The starting design is a nanobody that sits against a mostly helical surface of VPS35 homolog B from Pentapetalae. Nothing here has been assayed: the structures and all effects on binding are predicted by a model.

Starting design: QVQLQESGGGLVQAGGSLRLSCAASGRTSSIFLVGWFRQAPGTEREFVAAILWSDGSTYYADSVKGRFTISIDKAKNTVYLQMNSLKPEDTAVYYCAAFVRLSRTRLSNYWGQGTQVTVSS

Target: MVVASNADLGSKPPSSALSVRFQTVETLSNISAPELALQLFLQCAEAANDCDLEPVAYVFFTQAFILYEEEISDSRAQITAIHLIIETLQRMHVFGVENRDTLTHKATRYSAKLLKKPDQ

Here is the predicted structure of the unmutated complex.
Amino acid sequence: MVVASNADLGSKPPSSALSVRFQTVETLSNISAPELALQLFLQCAEAANDCDLEPVAYVFFTQAFILYEEEISDSRAQITAIHLIIETLQRMHVFGVENRDTLTHKATRYSAKLLKKPDQ
Amino acid sequence: QVQLQESGGGLVQAGGSLRLSCAASGRTSSIFLVGWFRQAPGTEREFVAAILWSDGSTYYADSVKGRFTISIDKAKNTVYLQMNSLKPEDTAVYYCAAFVRLSRTRLSNYWGQGTQVTVSS
Repeated sequence: MVVASNADLGSKPPSSALSVRFQTVETLSNISAPELALQLFLQCAEAANDCDLEPVAYVFFTQAFILYEEEISDSRAQITAIHLIIETLQRMHVFGVENRDTLTHKATRYSAKLLKKPDQ
Repeated sequence: QVQLQESGGGLVQAGGSLRLSCAASGRTSSIFLVGWFRQAPGTEREFVAAILWSDGSTYYADSVKGRFTISIDKAKNTVYLQMNSLKPEDTAVYYCAAFVRLSRTRLSNYWGQGTQVTVSS
């Protein structure tokens, strides 16, 4: 298994990039740095999107939300993560209406929660 | 906790057909997706086809659409790849991979050892 932590994963042909990201999924789940793991799961979602693999893209994207909900408690890290989630979703086209609406509403809800908090 | 064993590879002439099998064993109830990938010498492993375990929805790389069919026999915990109208460029080692949920926050995947498909012109 290749442990990938570099930005070059996104520069390979989509089919090859997806294979590399699949090989690293278990390693991502075991990383003690949830902000990095979230970022890498979003990269996996984009690779799946580029290969028209909606269910794989949905699993990776929702895994990013699970990490956000369960492992990221620092408000500055939350702001960074939710911006990355929104930007990533905006670049993706694979989701049908229901899945896209579900993910968009979730991102909007979390973004709204952060706007109501004092700066921490 | 999931083991995968591919079979069905071999040598076939262009235009021919092969059926690959991927038999899953172990904790198969945690599988939600199985995919086929292939790797030709000197290239990176690439996506071929995938199937959702729950409802049987299928997905294909553009290069194989209309020629390959992925299917599942849940009773045997086996996923098949029917490969028709084979071309020399389909020559590769074919791997199956199972995507599993280990817990709410943990995903994993498991790979078989691969089966060689050689398509001669």

Numbering runs sequentially along each chain, not by an antibody scheme. The binder's framework residues Phe37 and Phe47 rest on target Phe22 and Leu18, respectively. Its CDR1 and CDR2 loops cover target Pro55, Val56 and Val59, while CDR3 stretches from target Phe22 past Ser29 and Gln63 to the acidic Glu69 and Glu70. Each step swaps binder residues in the reference, the best design so far.

## Step 1: Position 106

Q: What does Arg106 to Lys do in CDR3?

A: It is predicted to impair binding. Arginine hydrogen-bonds to the backbone of target Ser29. Lysine keeps the charge, but the variant has no reliable placement to explain the loss.

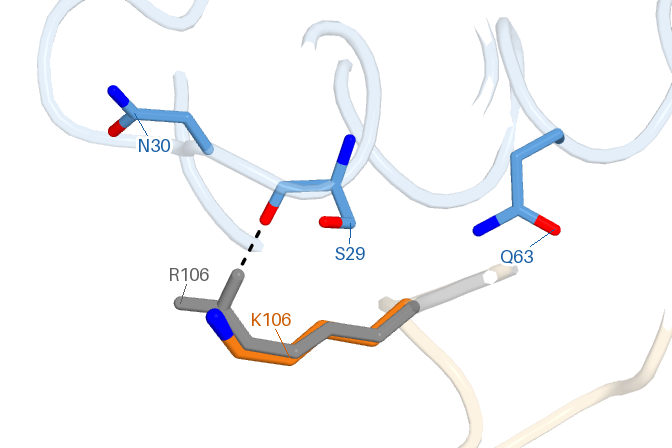
Arg106 to Lys near target Ser29, Asn30 and Gln63, with the old side chain gray, the new orange and target residues blue. Throughout, dashed lines are the polar contacts of just the one model drawn; the description keeps to bonds found in a majority of the models.

## Step 2: Positions 33, 52 and 97

Q: How about Leu33 to Ile, Leu52 to Arg and Ala97 to Leu, one per loop?

A: The trio comes out ahead in the prediction and becomes the reference. Ile33 adds target Pro55 to its Val56 contact, while Arg52 only grazes Pro55. Leu97 reaches target Phe22, where alanine had no steady contact. Better hydrophobic coverage may help, but the binder also shifts, losing target Ser19, and no swap is isolated.

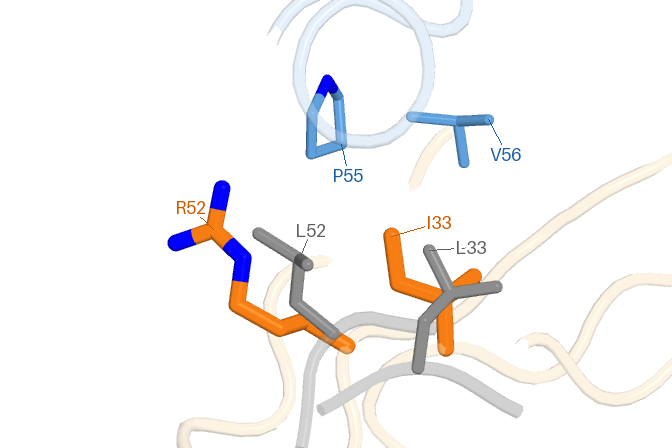
Leu33 to Ile and Leu52 to Arg beside target Pro55 and Val56.

## Step 3: Position 109

Q: What follows from Asn109 to Lys in CDR3?

A: Predicted binding is greatly impaired. Asparagine lies against target Phe22 and Glu26. The longer lysine may not fit despite the nearby negative charge, though the variant's placement is uncertain.

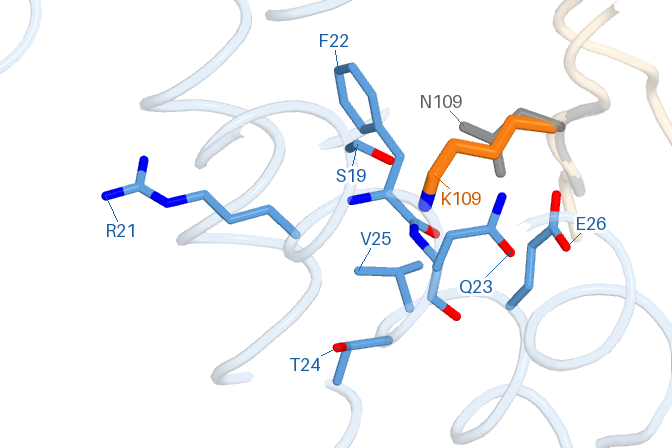
Asn109 to Lys, overlaid on the earlier pose, near target Phe22 and Glu26.

## Step 4: Positions 59, 106 and 108

Q: How do Tyr59 to Gly, Arg106 to Lys and Ser108 to Trp fare together?

A: They are predicted to improve binding and are kept. In CDR3, Trp108 spreads across target Glu26, Ser29 and Asn30, where serine only brushed Glu26, and Lys106 hydrogen-bonds to the Ser29 backbone. Gly59 in CDR2 gives up packing against target Leu53 and Pro55. The binder shifts, regaining target Ser19 and pairing its Glu44 with target Lys12. Lys106 lost on its own earlier, so its setting may matter, or its partners may outweigh it.

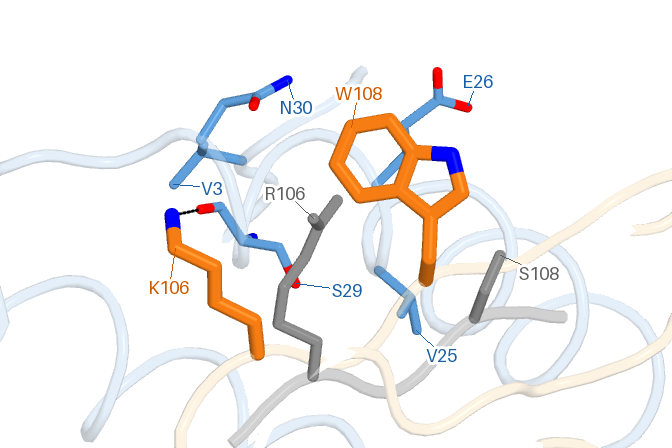
Ser108 to Trp and Arg106 to Lys by target Glu26, Ser29 and Asn30.

## Step 5: Positions 52 and 104

Q: What about Arg52 to Gly with Arg104 to Leu?

A: The pair falls far behind in the prediction. In the reference, Arg52 hydrogen-bonds to the backbone of target Pro55, and Arg104 forms salt bridges with target Glu69 and Glu70. Neither replacement can do this, which may explain why no dependable pose emerges.

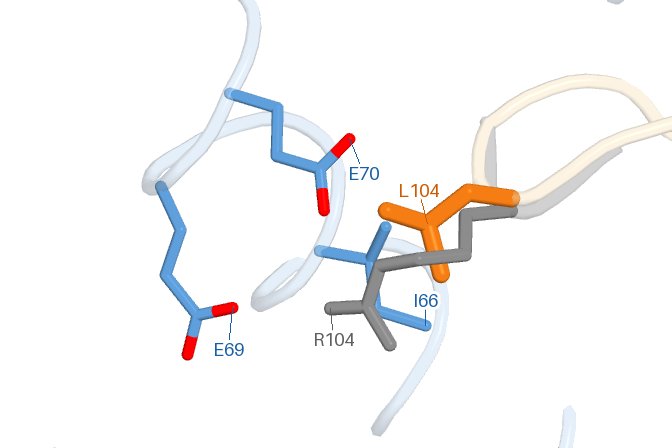
Arg104 to Leu, overlaid on the earlier pose, near target Ile66, Glu69 and Glu70.

## Step 6: Positions 99 and 108

Q: What comes of Phe99 to Ile and Trp108 to Tyr in CDR3?

A: Predicted binding is about the same, so the reference stays. Ile99 keeps target Phe22 and Val25 but loses Phe60, and Tyr108 retains only target Glu26. Gains elsewhere, including a salt bridge from Arg52 to target Glu54, may compensate.

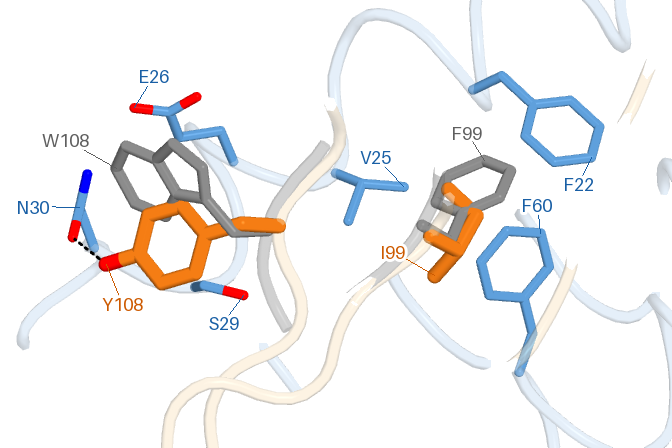
Trp108 to Tyr and Phe99 to Ile among target Phe22, Glu26 and Phe60.

## Step 7: Positions 104 and 106

Q: How do Arg104 to His and Lys106 to Leu compare?

A: They come out behind in the prediction. His104 still meets target Gln63 and Ile66 but lacks the salt bridges, as expected of a shorter, mostly neutral side chain. Leu106 touches target Ser29 without hydrogen bonding. Either loss could contribute.

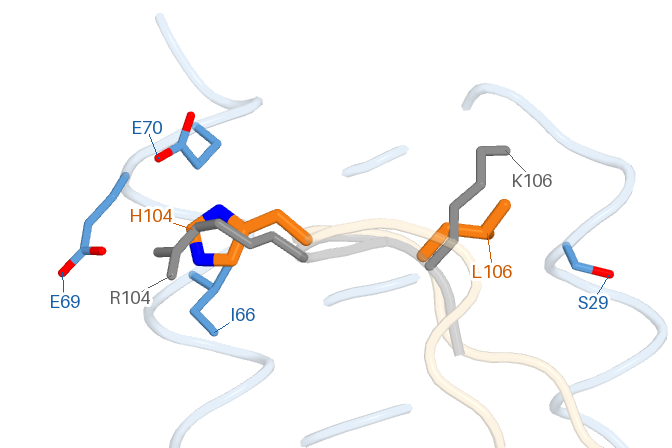
Arg104 to His and Lys106 to Leu with target Ser29, Glu69 and Glu70.

## Step 8: Position 108

Q: What does Trp108 to Tyr do alone?

A: The prediction is about level, and tryptophan stays. The smaller ring holds target Glu26 but releases Ser29 and Asn30, suggesting that this extra coverage is dispensable.

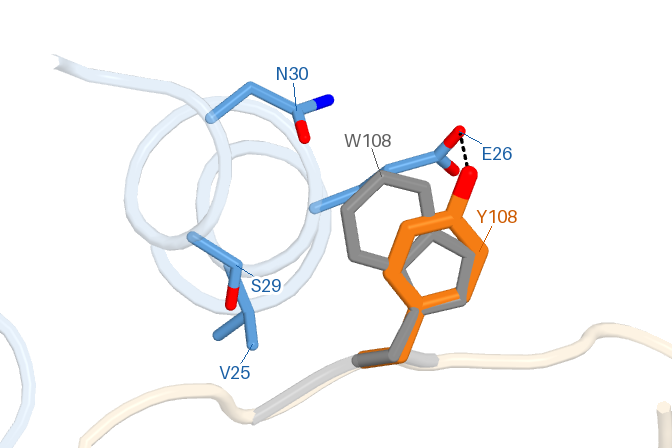
Trp108 to Tyr beside target Glu26, Ser29 and Asn30.

## Step 9: Positions 57, 101 and 104

Q: What happens with Ser57 to Pro, Arg101 to Gly and Arg104 to His?

A: They are predicted to impair binding severely. In the reference, Ser57 touches target Pro55, Arg101 hydrogen-bonds to target Gln63, and Arg104 pairs with the target's glutamates. Lost polar contacts or altered loop shapes could be responsible, but the variant cannot be placed reliably.

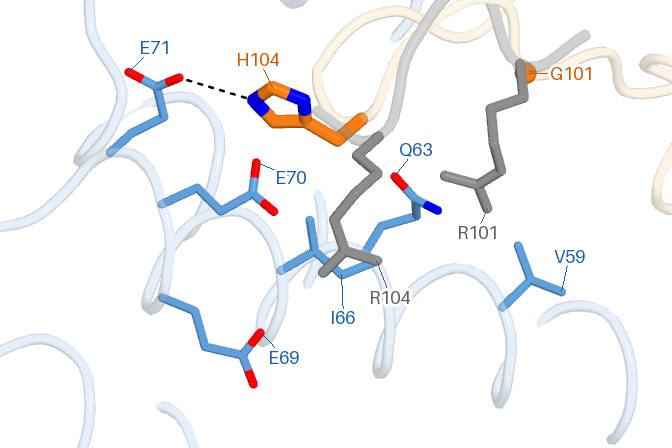
Arg104 to His and Arg101 to Gly near target Gln63, Glu69 and Glu70.

## Step 10: Position 32

Q: How does Phe32 to Ile fare in CDR1?

A: It comes out far ahead in the prediction and is carried forward. Both side chains rest on target Val59, so that contact alone does not explain the gain. Elsewhere, Arg52 gains a salt bridge to target Glu54, and the Thr105 backbone bonds to target Gln63. The smaller residue may let the loops settle better.

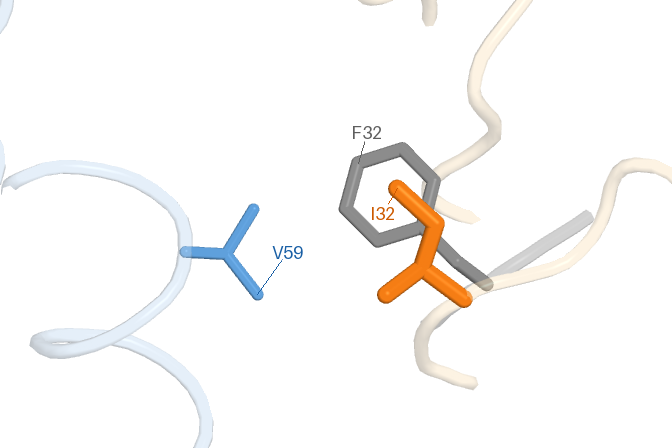
Phe32 to Ile against target Val59.

## Step 11: Positions 33 and 105

Q: What about Ile33 to Tyr with Thr105 to Asp?

A: Binding is predicted to be sharply impaired, and no clear pose emerges. Ile33 lies against target Val56, where tyrosine may be too bulky. Thr105 sits by target Leu67, Glu70 and Glu71, where the acids could repel aspartate.

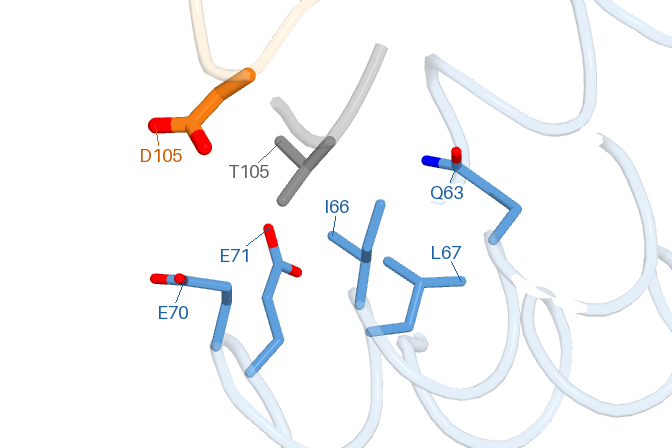
Thr105 to Asp, overlaid on the earlier pose, near target Leu67, Glu70 and Glu71.

## Step 12: Positions 99 and 105

Q: What do Phe99 to Leu and Thr105 to Ile bring?

A: Predicted binding improves, making this the reference. Leu99 loses target Val59 but holds Phe22, Val25 and, unlike the earlier isoleucine, Phe60. Ile105 keeps the backbone hydrogen bond to target Gln63, which needs no hydroxyl. Leu107 also regains target Phe60, so the pair may improve hydrophobic fit.

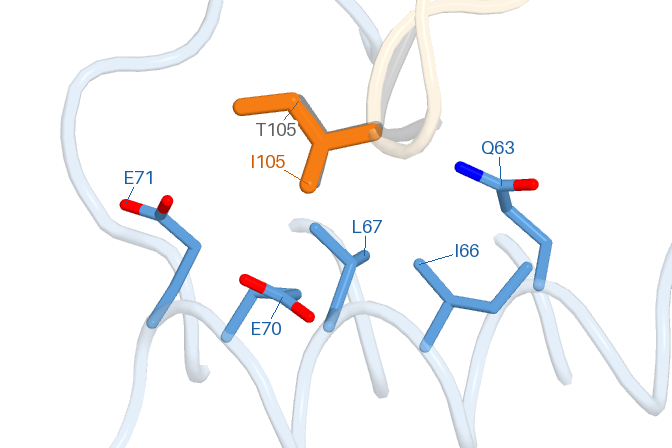
Thr105 to Ile beside target Gln63, Glu70 and Glu71.

## Step 13: Positions 33 and 107

Q: How do Ile33 to Tyr and Leu107 to Ser fare?

A: They land far behind in the prediction, without a trustworthy placement. Ile33 covers target Pro55, Val56 and Val59, while Leu107 nestles against target Phe41 and Phe60, a poor setting for small, polar serine. Both Tyr33 variants fare badly, but neither isolates that swap.

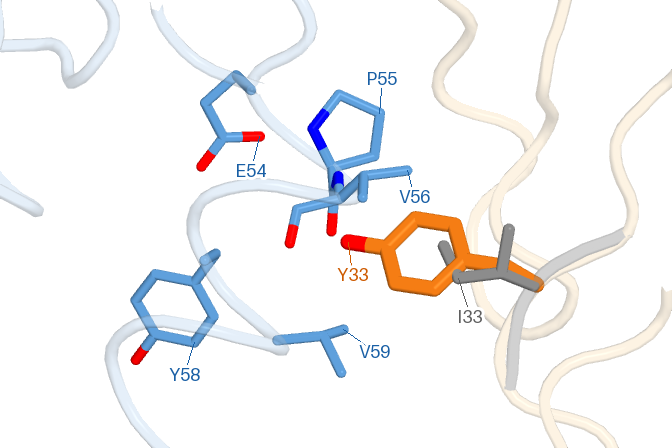
Ile33 to Tyr, overlaid on the earlier pose, near target Pro55, Val56 and Val59.

## Step 14: Positions 59 and 97

Q: What follows from Gly59 to Ala and Leu97 to Ala?

A: The pair is predicted to impair binding. Ala59 packs against target Leu53, but binder Ala50 loses that contact, and Arg52 loses its hydrogen bond to target Pro55. Ala97 still touches target Phe22, probably burying less of it. Either swap may be responsible.

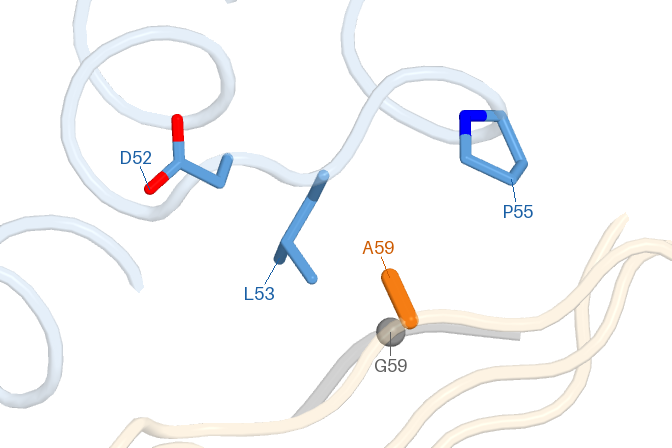
Gly59 to Ala by target Asp52, Leu53 and Pro55.

## Step 15: Positions 52 and 101

Q: What about Arg52 to Phe with Arg101 to Gln?

A: This variant comes out behind in the prediction. Phe52 covers target Pro55, Val56 and Val59 but gives up the Glu54 salt bridge and Pro55 hydrogen bond. Gln101 scarcely reaches target Gln63. Added packing apparently fails to repay the lost polar contacts.

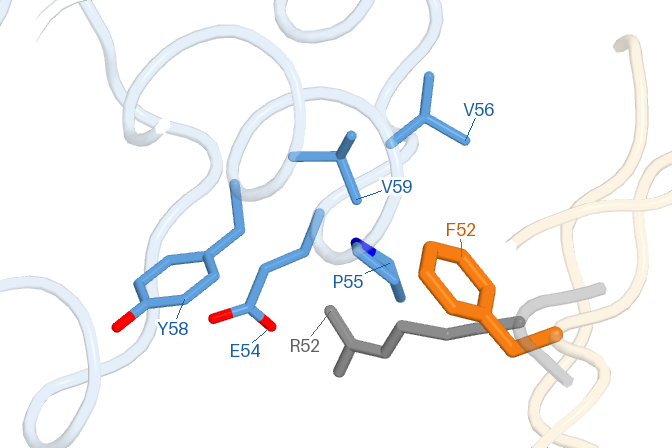
Arg52 to Phe near target Glu54, Pro55, Val56 and Val59.

## Step 16: Positions 33, 52 and 97

Q: What happens with Ile33 to Val, Arg52 to Gly and Leu97 to Ala?

A: Shrinking all three is predicted to impair binding. Val33 keeps only target Val56, Gly52 makes no lasting contact, and Ala97 just skims target Phe22. Together they probably leave this surface underfilled.

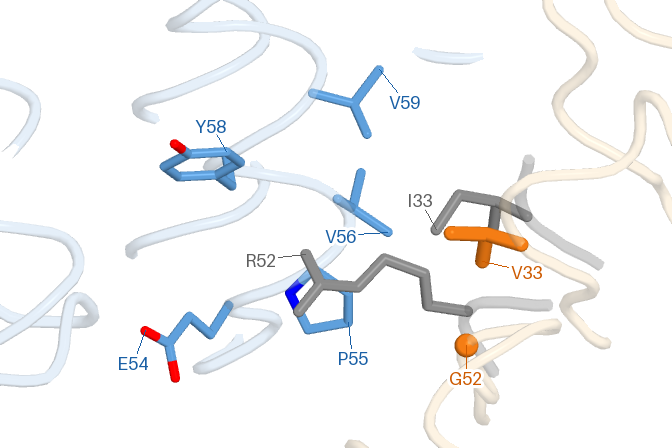
Ile33 to Val and Arg52 to Gly beside target Glu54, Pro55 and Val56.

## Step 17: Position 107

Q: What does Leu107 to Tyr do in CDR3?

A: It greatly impairs predicted binding. Tyrosine keeps the backbone bond to target Ser29 and adds a hydrogen bond to target Gln63, but loses target Phe41 and Phe60. Leucine's fit against those rings seems worth more than the new bond.

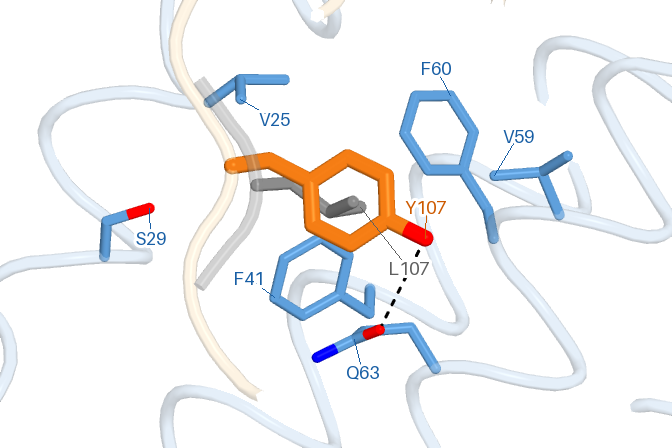
Leu107 to Tyr among target Ser29, Phe41, Phe60 and Gln63.

## What the predictions favor

The best design is the reference from step 12, far ahead of the start in predicted binding and with a confidently modelled interface. It carries the new residues Ile32, Ile33, Arg52, Gly59, Leu97, Leu99, Ile105, Lys106 and Trp108.

Final design: QVQLQESGGGLVQAGGSLRLSCAASGRTSSIIIVGWFRQAPGTEREFVAAIRWSDGSTGYADSVKGRFTISIDKAKNTVYLQMNSLKPEDTAVYYCLALVRLSRIKLWNYWGQGTQVTVSS

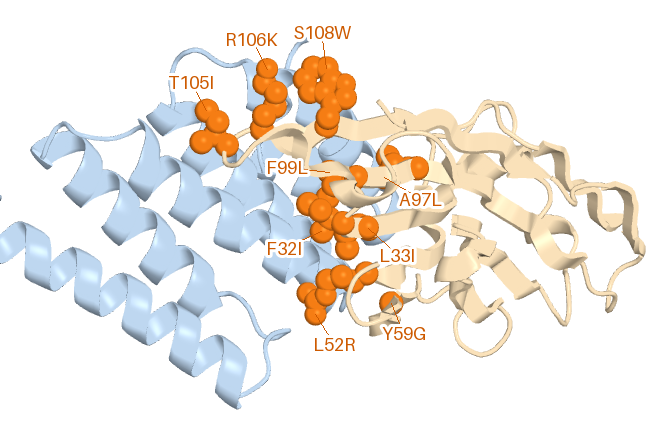
The final complex, with the target pale blue, the binder pale orange and side chains changed from the start as orange spheres.

On the target's hydrophobic patches, the predictions favor medium-sized aliphatic side chains: Ile32 on target Val59, Ile33 around target Val56, Leu97 and Leu99 on target Phe22, and Leu107 against target Phe41 and Phe60. Positions 32 and 107 have support from single swaps; the others rest on combinations.

Around these patches, they favor binder arginines, also tested only in combinations: 52 by target Glu54, 101 by target Gln63, and 104 by target Glu69 and Glu70. Binder position 108 accepts tryptophan or tyrosine over target Glu26, and uncharged Ile105 suits the acidic edge.

In the binder, the predictions argue against tyrosine at 107 and lysine at 109 and, less directly, against tyrosine at 33, aspartate at 105, shrinking Leu97 or removing those arginines.